# Nanobody variants against a pentapeptide repeat protein

A phenylalanine in a loop near the C-terminus is the only aromatic residue at this site on a pentapeptide repeat-containing protein from Chroococcidiopsis sp. CCALA 051. All structures and binding effects described here are computational predictions, with no experimental measurements behind them.

Target sequence: MSEAKLSAAILKGTDLKEAILRKSILRAADLTGTDLSGADLSEVDFTGADLTDTKLHGASLSRANLSAVGSFKRVDLSAANLSGANLRGLDLKTANLSGTNLSGANLDEASFTETNMG

Starting nanobody: QVQLVESGGGLVQAGGSLRLSCAASGSIFRVLRMGWYRQAPGKQRELVAVIDQRGDTKYADSVEGRSTISSDNAKNTVYLQLSSLKPEDTAVYYCNALILRRGRPEILMEYWGQGTQVTVSS

Folding the sequences together gives this model.
């Protein structure tokens, strides 16, 4: 379901493993506790979205914009592809980033003091 | 491959000071965080202090006010100054780092040193 318009969608706790959501708009979506492991989220717009407790293990977030997310607490990004993603200013203190591909990502002003590596 | 090498541990009298250092070497593109954890006999490993790429720090309550963490980013090196040492500070101190490893792709990894013993005699 690429290029979906899912602004303000309520997806809390949903199993979306391996979902195809490339270029979708998820502005202000409630993704709390959503399982997006292995999903294709490349080029997704997450502005204002709540990603608290989201599972993104092995997901593709290449070139996604995460700089304006609403919440990013306890997100599992282990083994995810964030190549070219915009993470500027993102609070990564509680994220799991073990094995994450960050080639070409914008990490300026991102915070890492308590980042969990699994 | 990346390696962390600690130095500066040893035996010190209560009330004394030590400076620990840790240098990261190998296939390093960018260091995002470095710091120190410690483990006393029979206890779980616990945070001591960390410093990230922005210079933001986090200290454990047990060492706040008597420790200072700093970094030399050009040398991929972190320093921990411990003062007013107590016998309770006796532990193996481990360097820890979050490092974006050079390569294609550039992958974020967590690395641990082999540890340096700090012993504080009463």
């Amino acid at each position: 379901m690429s290029e979906a318009k899912l602004s303000a969608a309520i997806l809390k706790g949903t199993d979306l493993k391996e979902a195809i959501l490339r270029k979708s708009i998820l502005r202000a979506a409630d993704l709390t506790g959503t399982d997006l492991s292995g999903a294709d989220l490349s080029e997704v717009d997450f502005t204002g979205a709540d990603l608290t407790d989201t599972k993104l293990h092995g997901a593709s977030l290449s070139r996604a914009n995460l700089s304006a997310v609403g919440s990013f607490k306890r997100v599992d990004l282990s083994a995810a592809n964030l190549s070219g993603a915009n993470l500027r200013g993102l609070d990564l203190k509680t994220a799991n980033l073990s094995g994450t591909n960050l080639s070409g990502a914008n990490l300026d002003e991102a915070s890492f003091t308590e980042t969990n590596m699994g | 491959q990346v390696q962390l090498v600690e130095s500066g541990g040893g035996l010190v009298q209560a009330g004394g000071s030590l400076r620990l250092s840790c240098a990261a070497s190998g296939s390093i593109f960018r260091v995002l965080r470095m710091g120190w954890y410690r483990q006393a006999p029979g206890k779980q490993r616990e945070l001591v202090a960390v410093i990230d790429q922005r210079g933001d720090t986090k200290y454990a309550d047990s060492v706040e006010g008597r420790s200072t963490i700093s970094s030399d980013n050009a040398k991929n090196t972190v320093y921990l100054q411990l003062s007013s040492l107590k016998p309770e500070d006796t532990a193996v101190y481990y360097c820890n780092a979050l490092i974006l490893r050079r390569g294609r792709p550039e992958i974020l990894m967590e690395y641990w040193g082999q540890g340096t013993q700090v012993t504080v005699s009463s």

Numbering is sequential along each chain rather than by an antibody scheme. Every change is made in the nanobody and compared with the current lead, initially the starting design.

## L32W

L32 in CDR1 rests against target L107 and the phenylalanine, F112. Replacing it with tryptophan causes a large predicted loss. No reliable binding pose emerges, perhaps because the indole ring is too bulky for the space that leucine fills.

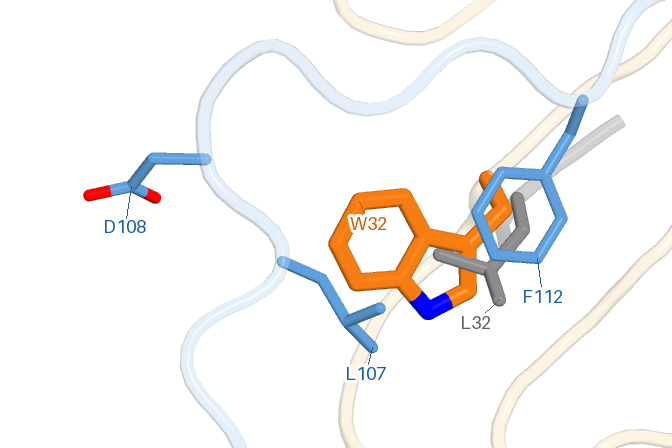
L32W near target L107, D108 and F112, with the old side chain gray, the new one orange and target residues blue. Dashes in these pictures mark polar contacts in a single prediction; the text follows the consensus of the predictions, so the two can differ.

## D52R/L100F/E106V

In CDR2, D52 hydrogen-bonds to the backbone of target F112 and touches T113. In CDR3, L100 contacts target L102, while E106 forms backbone hydrogen bonds with L102 and S103. The variant scores far below the current lead and cannot be placed with confidence. Charge reversal at 52 or crowding at 100 could be responsible, but neither is tested alone.

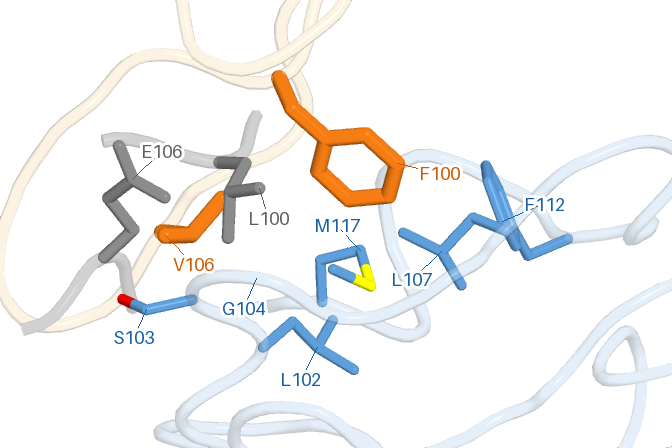
E106V and L100F with target L102, S103, G104, L107, F112 and M117.

## L98A

L98 in CDR3 lies against target T115 and M117. With alanine there, predicted affinity falls sharply. The binding pose becomes uncertain, suggesting that a methyl group leaves too much of this nonpolar contact unfilled.

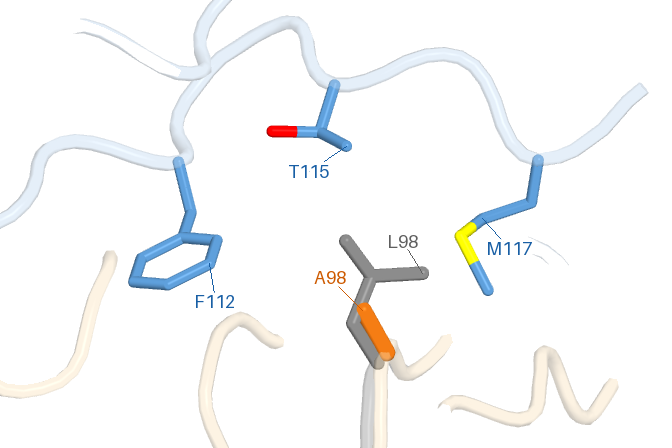
L98A laid onto the earlier design's pose, beside target F112, T115 and M117.

## Q53H/L108M

Q53 in CDR2 touches target F112 and hydrogen-bonds to the backbone of L107 and A110. L108 in CDR3 contacts target L97, L102 and M117, and pairs its backbone with G99 and T100. The combination is predicted to be beneficial and becomes the current lead.

H53 retains the A110 and F112 contacts, and nanobody R54 gains hydrogen bonds to target A110 and S111. M108 keeps leucine's contacts and also reaches F112, plausibly through its longer, flexible side chain. This comparison does not separate the two changes.

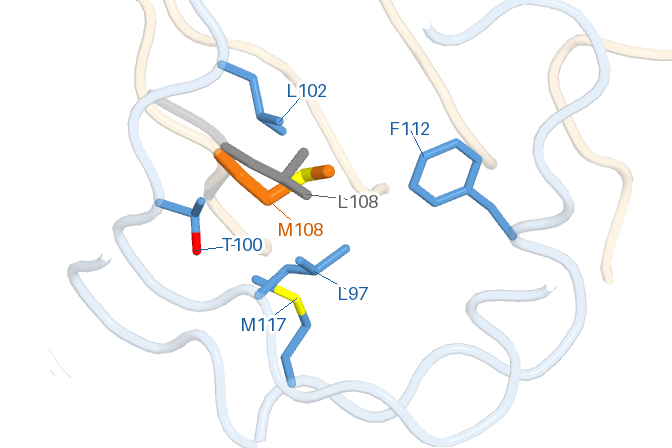
L108M among target L97, T100, L102, F112 and M117.

## R30L

R30 in CDR1 forms a salt bridge with target D108 in the starting design, but only grazes L107 and D108 in the current lead. Leucine weakens predicted binding. It makes no persistent contact, and nanobody R54 loses its bond to target S111. Arginine may provide a useful attraction to the acidic D108 even without close pairing.

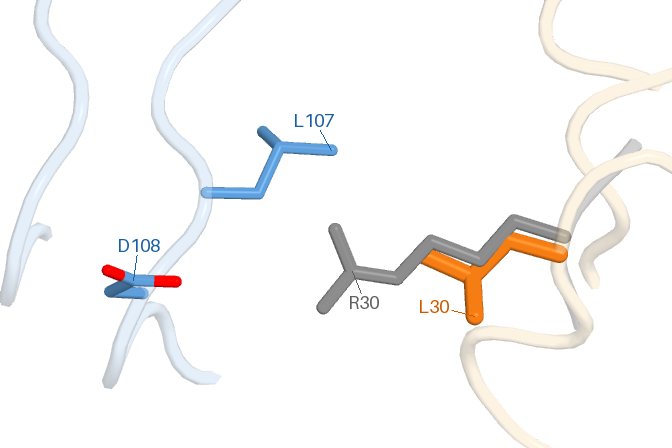
R30L near target L107 and D108.

## P105Q

P105 in CDR3 sits against target N101. Glutamine gives a predicted gain and is carried forward. It touches the same residue, so the contacts do not explain the difference; relief from proline's backbone constraint is one possibility.

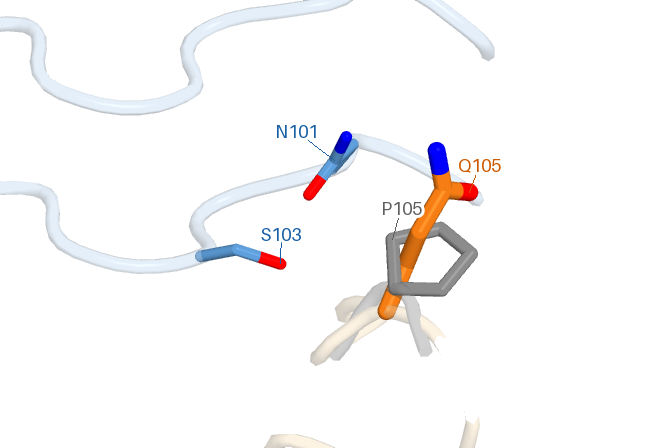
P105Q beside target N101 and S103.

## R54N/I107T/M108L

R54 in CDR2 spans target E109, A110 and S111. In CDR3, I107 covers target G99, T100 and N101, and M108 lies among L97, L102, F112 and M117. Together the changes score below the current lead.

N54 gives up S111, T107 touches only G99, and L108 no longer reaches F112. The salt bridge from nanobody K58 to target E114 also disappears. Each new side chain is shorter or smaller, so reduced coverage is a plausible shared cause.

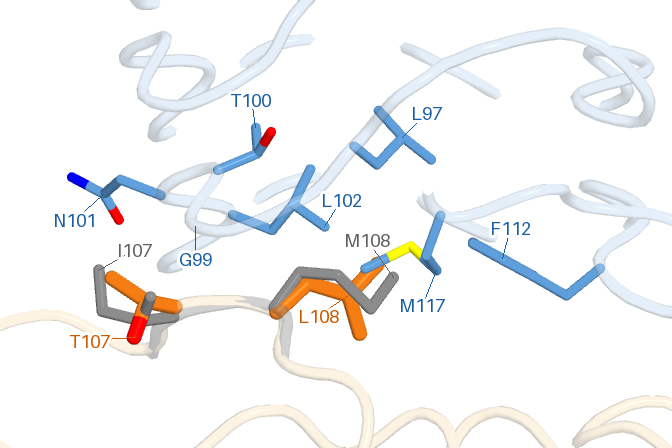
M108L and I107T with target L97, G99, T100, N101, L102, F112 and M117.

## R33K

R33 in CDR1 contacts target F112 and T113 and hydrogen-bonds to the backbone of F112 and T115. Lysine is predicted to be deleterious. It keeps the packing and the T115 bond but loses the F112 bond. With charge conserved, the likely difference is that arginine's broad guanidinium group can bridge separate backbone carbonyls.

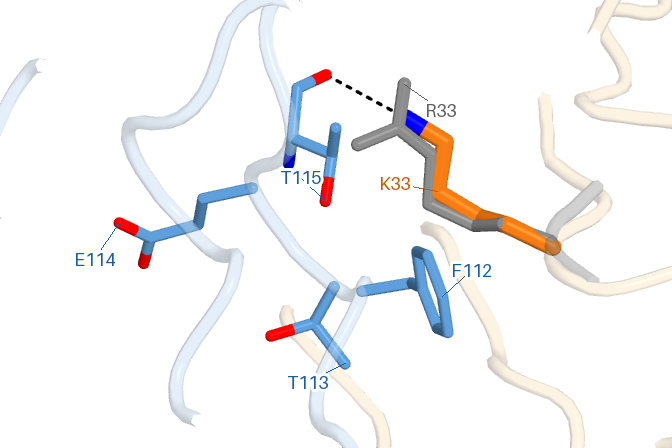
R33K alongside target F112, T113, E114 and T115.

## K58R

K58 in CDR2 forms a salt bridge with target E114. Arginine is predicted to be neutral, and lysine is retained. R58 rests on T113 and E114 without the salt bridge, so added packing may offset the lost pairing.

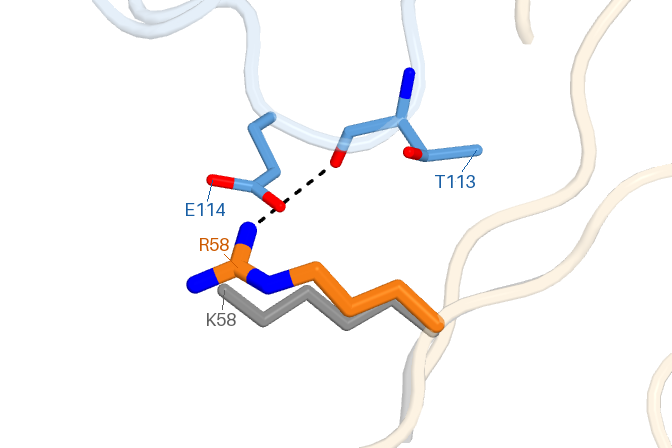
K58R next to target T113 and E114.

## E110F

E110 in CDR3 touches target M117. Phenylalanine makes predicted binding much weaker. The ring contacts target S98, T115, N116 and M117, but nanobody L98 loses M117, and M108 loses both F112 and M117. The new bulk appears to displace packing that is worth more than the contacts it adds.

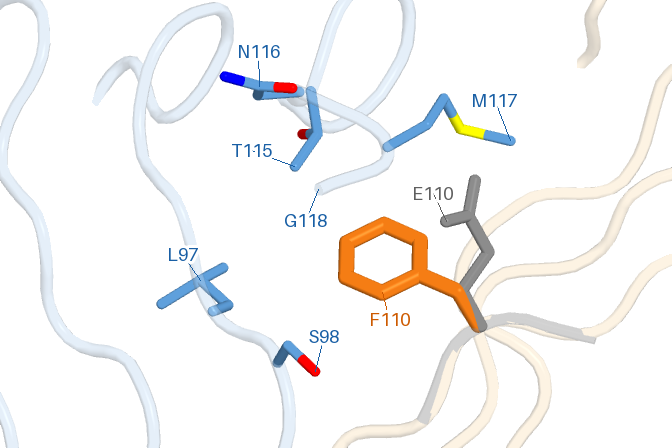
E110F with target L97, S98, T115, N116, M117 and G118.

## V50Q/R54Y/E106D

In CDR2, V50 touches target T113 and R54 hydrogen-bonds to A110 and S111. E106 in CDR3 bonds to target S103 through both backbone and side chain. The result is a large predicted loss.

Q50 gains a bond to the target E114 backbone, but Y54 shifts toward D108 and E109, and nanobody H53 loses A110 and F112. The shorter D106 lacks the side-chain bond to S103. Disruption of CDR2 may contribute, although no single change can be blamed.

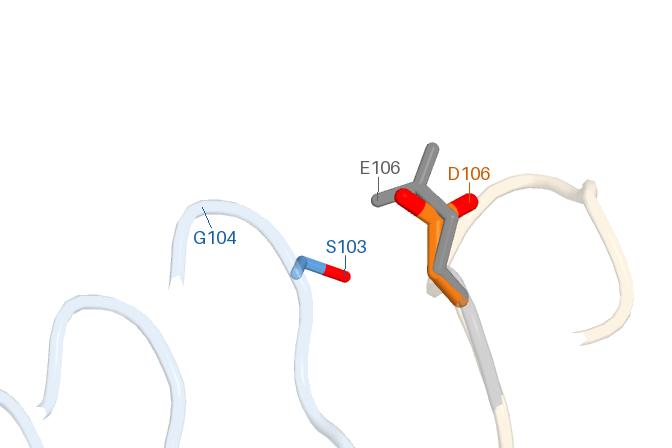
E106D near target S103 and G104.

## Q105P/M108L

These changes restore the starting residues at two CDR3 positions, where Q105 touches target N101 and M108 contacts the nonpolar patch that includes F112. Predicted affinity falls steeply. P105 still touches N101, whereas L108 falls short of F112. The size of the loss suggests that both reversions carry a cost.

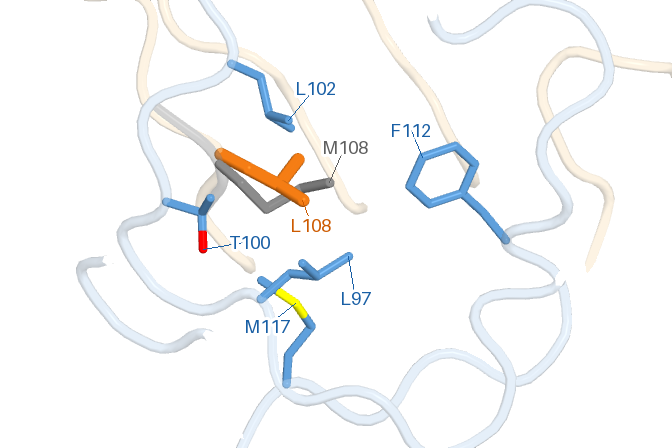
M108L, from the double reversion, with target L97, T100, L102, F112 and M117.

## M108L

Here only M108, which contacts target L97, L102, F112 and M117, reverts to leucine. The variant scores below the current lead, though less severely than the double reversion. Backbone pairing with target G99 and T100 survives, but the F112 contact and the nanobody K58 salt bridge are lost. This isolates a predicted benefit of methionine, probably due to its reach.

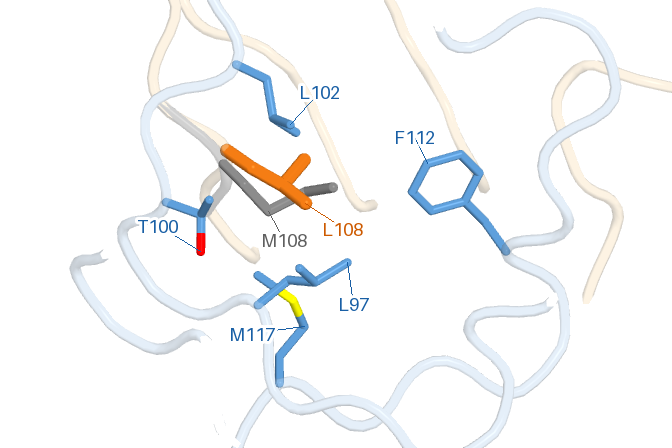
M108L alone, with target L97, T100, L102, F112 and M117.

## V50T/M109E

V50 in CDR2 rests on target T113, and M109 in CDR3 only brushes M117. The pair is predicted to be neutral and is not adopted. T50 and nanobody D52 gain hydrogen bonds to the T113 backbone, while E109 grazes target S98 and G99. The new bonds may merely repay the cost of removing water from polar groups.

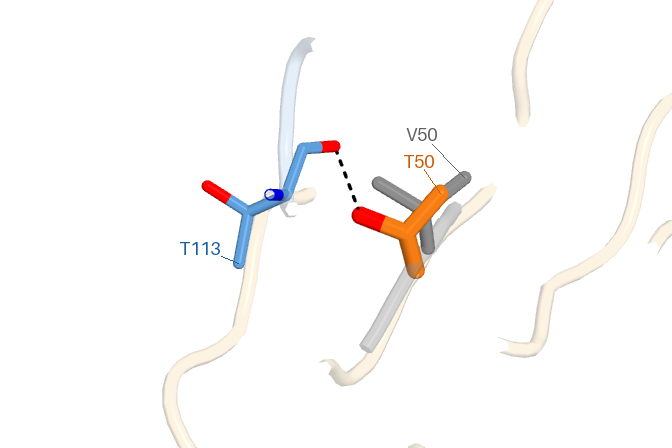
V50T beside target T113.

## R101L/R104P

Neither R101 nor R104 in CDR3 makes lasting contact with the target. Leucine and proline leave predicted affinity essentially unchanged, so the current lead stands. Both new residues also stay clear of the target, which probably explains the tolerance, although nanobody E106 loses its side-chain bond to target S103.

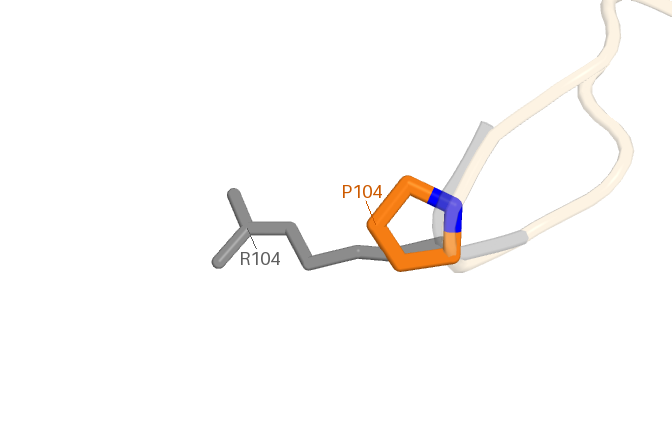
R104P, with no target residue close enough to be drawn.

## K58E/Q105H/E106H

K58 in CDR2 pairs with target E114, while Q105 and E106 in CDR3 contact target N101 and S103, respectively. This combination is predicted to be deleterious. H105 gains a hydrogen bond to N101, but H106 loses the side-chain bond to S103, and E58 brings a negative charge close to E114. Repulsion is a likely contributor, though it is not isolated.

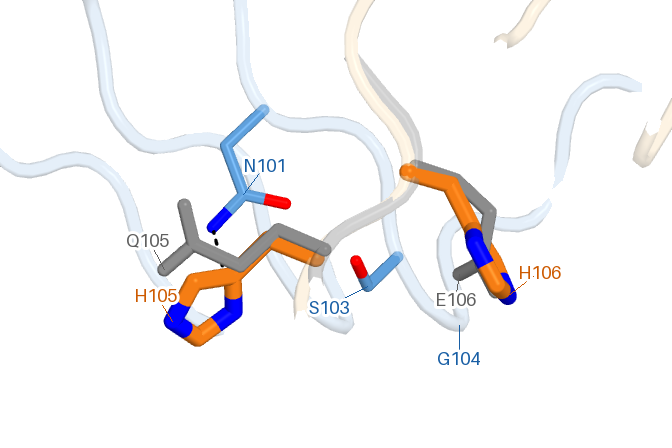
E106H and Q105H with target N101, S103 and G104.

## V50T/R104P/M109E

This variant combines changes at V50, which touches target T113, at R104, which lies clear of the target, and at M109, which brushes target M117. Predicted affinity rises, and all three are carried forward.

T50 hydrogen-bonds to the T113 backbone, P104 makes no steady contact, and E109 skims target S98 and G99. Nanobody K58 gains contact with T113, while M108 loses M117. Each change appeared earlier in a neutral variant, and the contacts do not clearly explain the joint gain. Proline may help set the shape of CDR3.

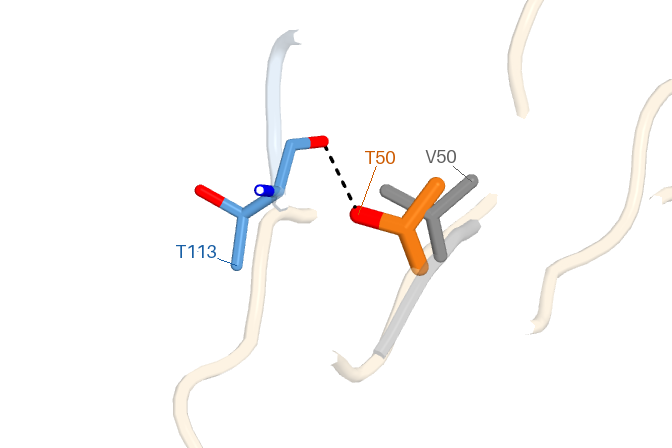
V50T, from the triple variant, beside target T113.

## The final design and what the predictions favor

The best design carries V50T/Q53H/R104P/P105Q/L108M/M109E. It scores far above the starting nanobody, and its interface is modelled with confidence.

Final nanobody: QVQLVESGGGLVQAGGSLRLSCAASGSIFRVLRMGWYRQAPGKQRELVATIDHRGDTKYADSVEGRSTISSDNAKNTVYLQLSSLKPEDTAVYYCNALILRRGPQEIMEEYWGQGTQVTVSS

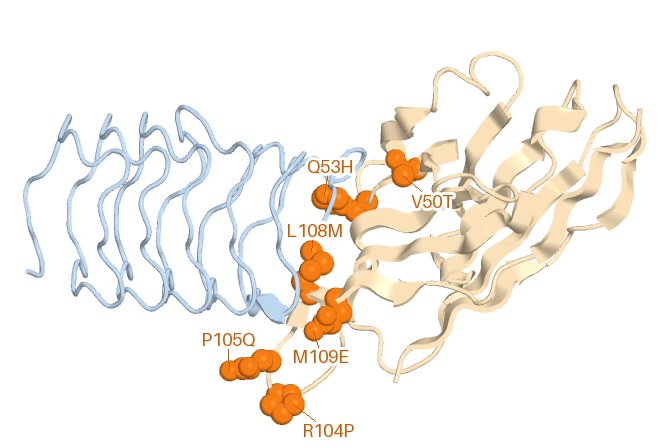
The final complex, with the target pale blue, the nanobody pale orange and side chains that differ from the start as orange spheres.

The predictions favor well-fitted nonpolar side chains over target L97, L102, L107, F112 and M117: leucine at nanobody positions 32 and 98, and methionine at 108 to reach F112. Around this patch, nanobody residues 106 and 108 pair with the target backbone at L102 and G99/T100, and arginine at 33 bridges the backbone of F112 and T115.

At the edges, the predictions prefer glutamine to proline at nanobody position 105, arginine to leucine at 30, and accept either lysine or arginine at 58. Nanobody T50, D52, H53, R54, L100, E106 and I107 complete the interface, but their positions are varied only in combinations, so their individual value is less certain.

The predictions disfavor large aromatic rings at nanobody positions 32 and 110, truncation at 98, lysine at 33 and, more tentatively, an acidic residue facing target E114. Added contacts appear to help only when the existing packing around F112 is preserved.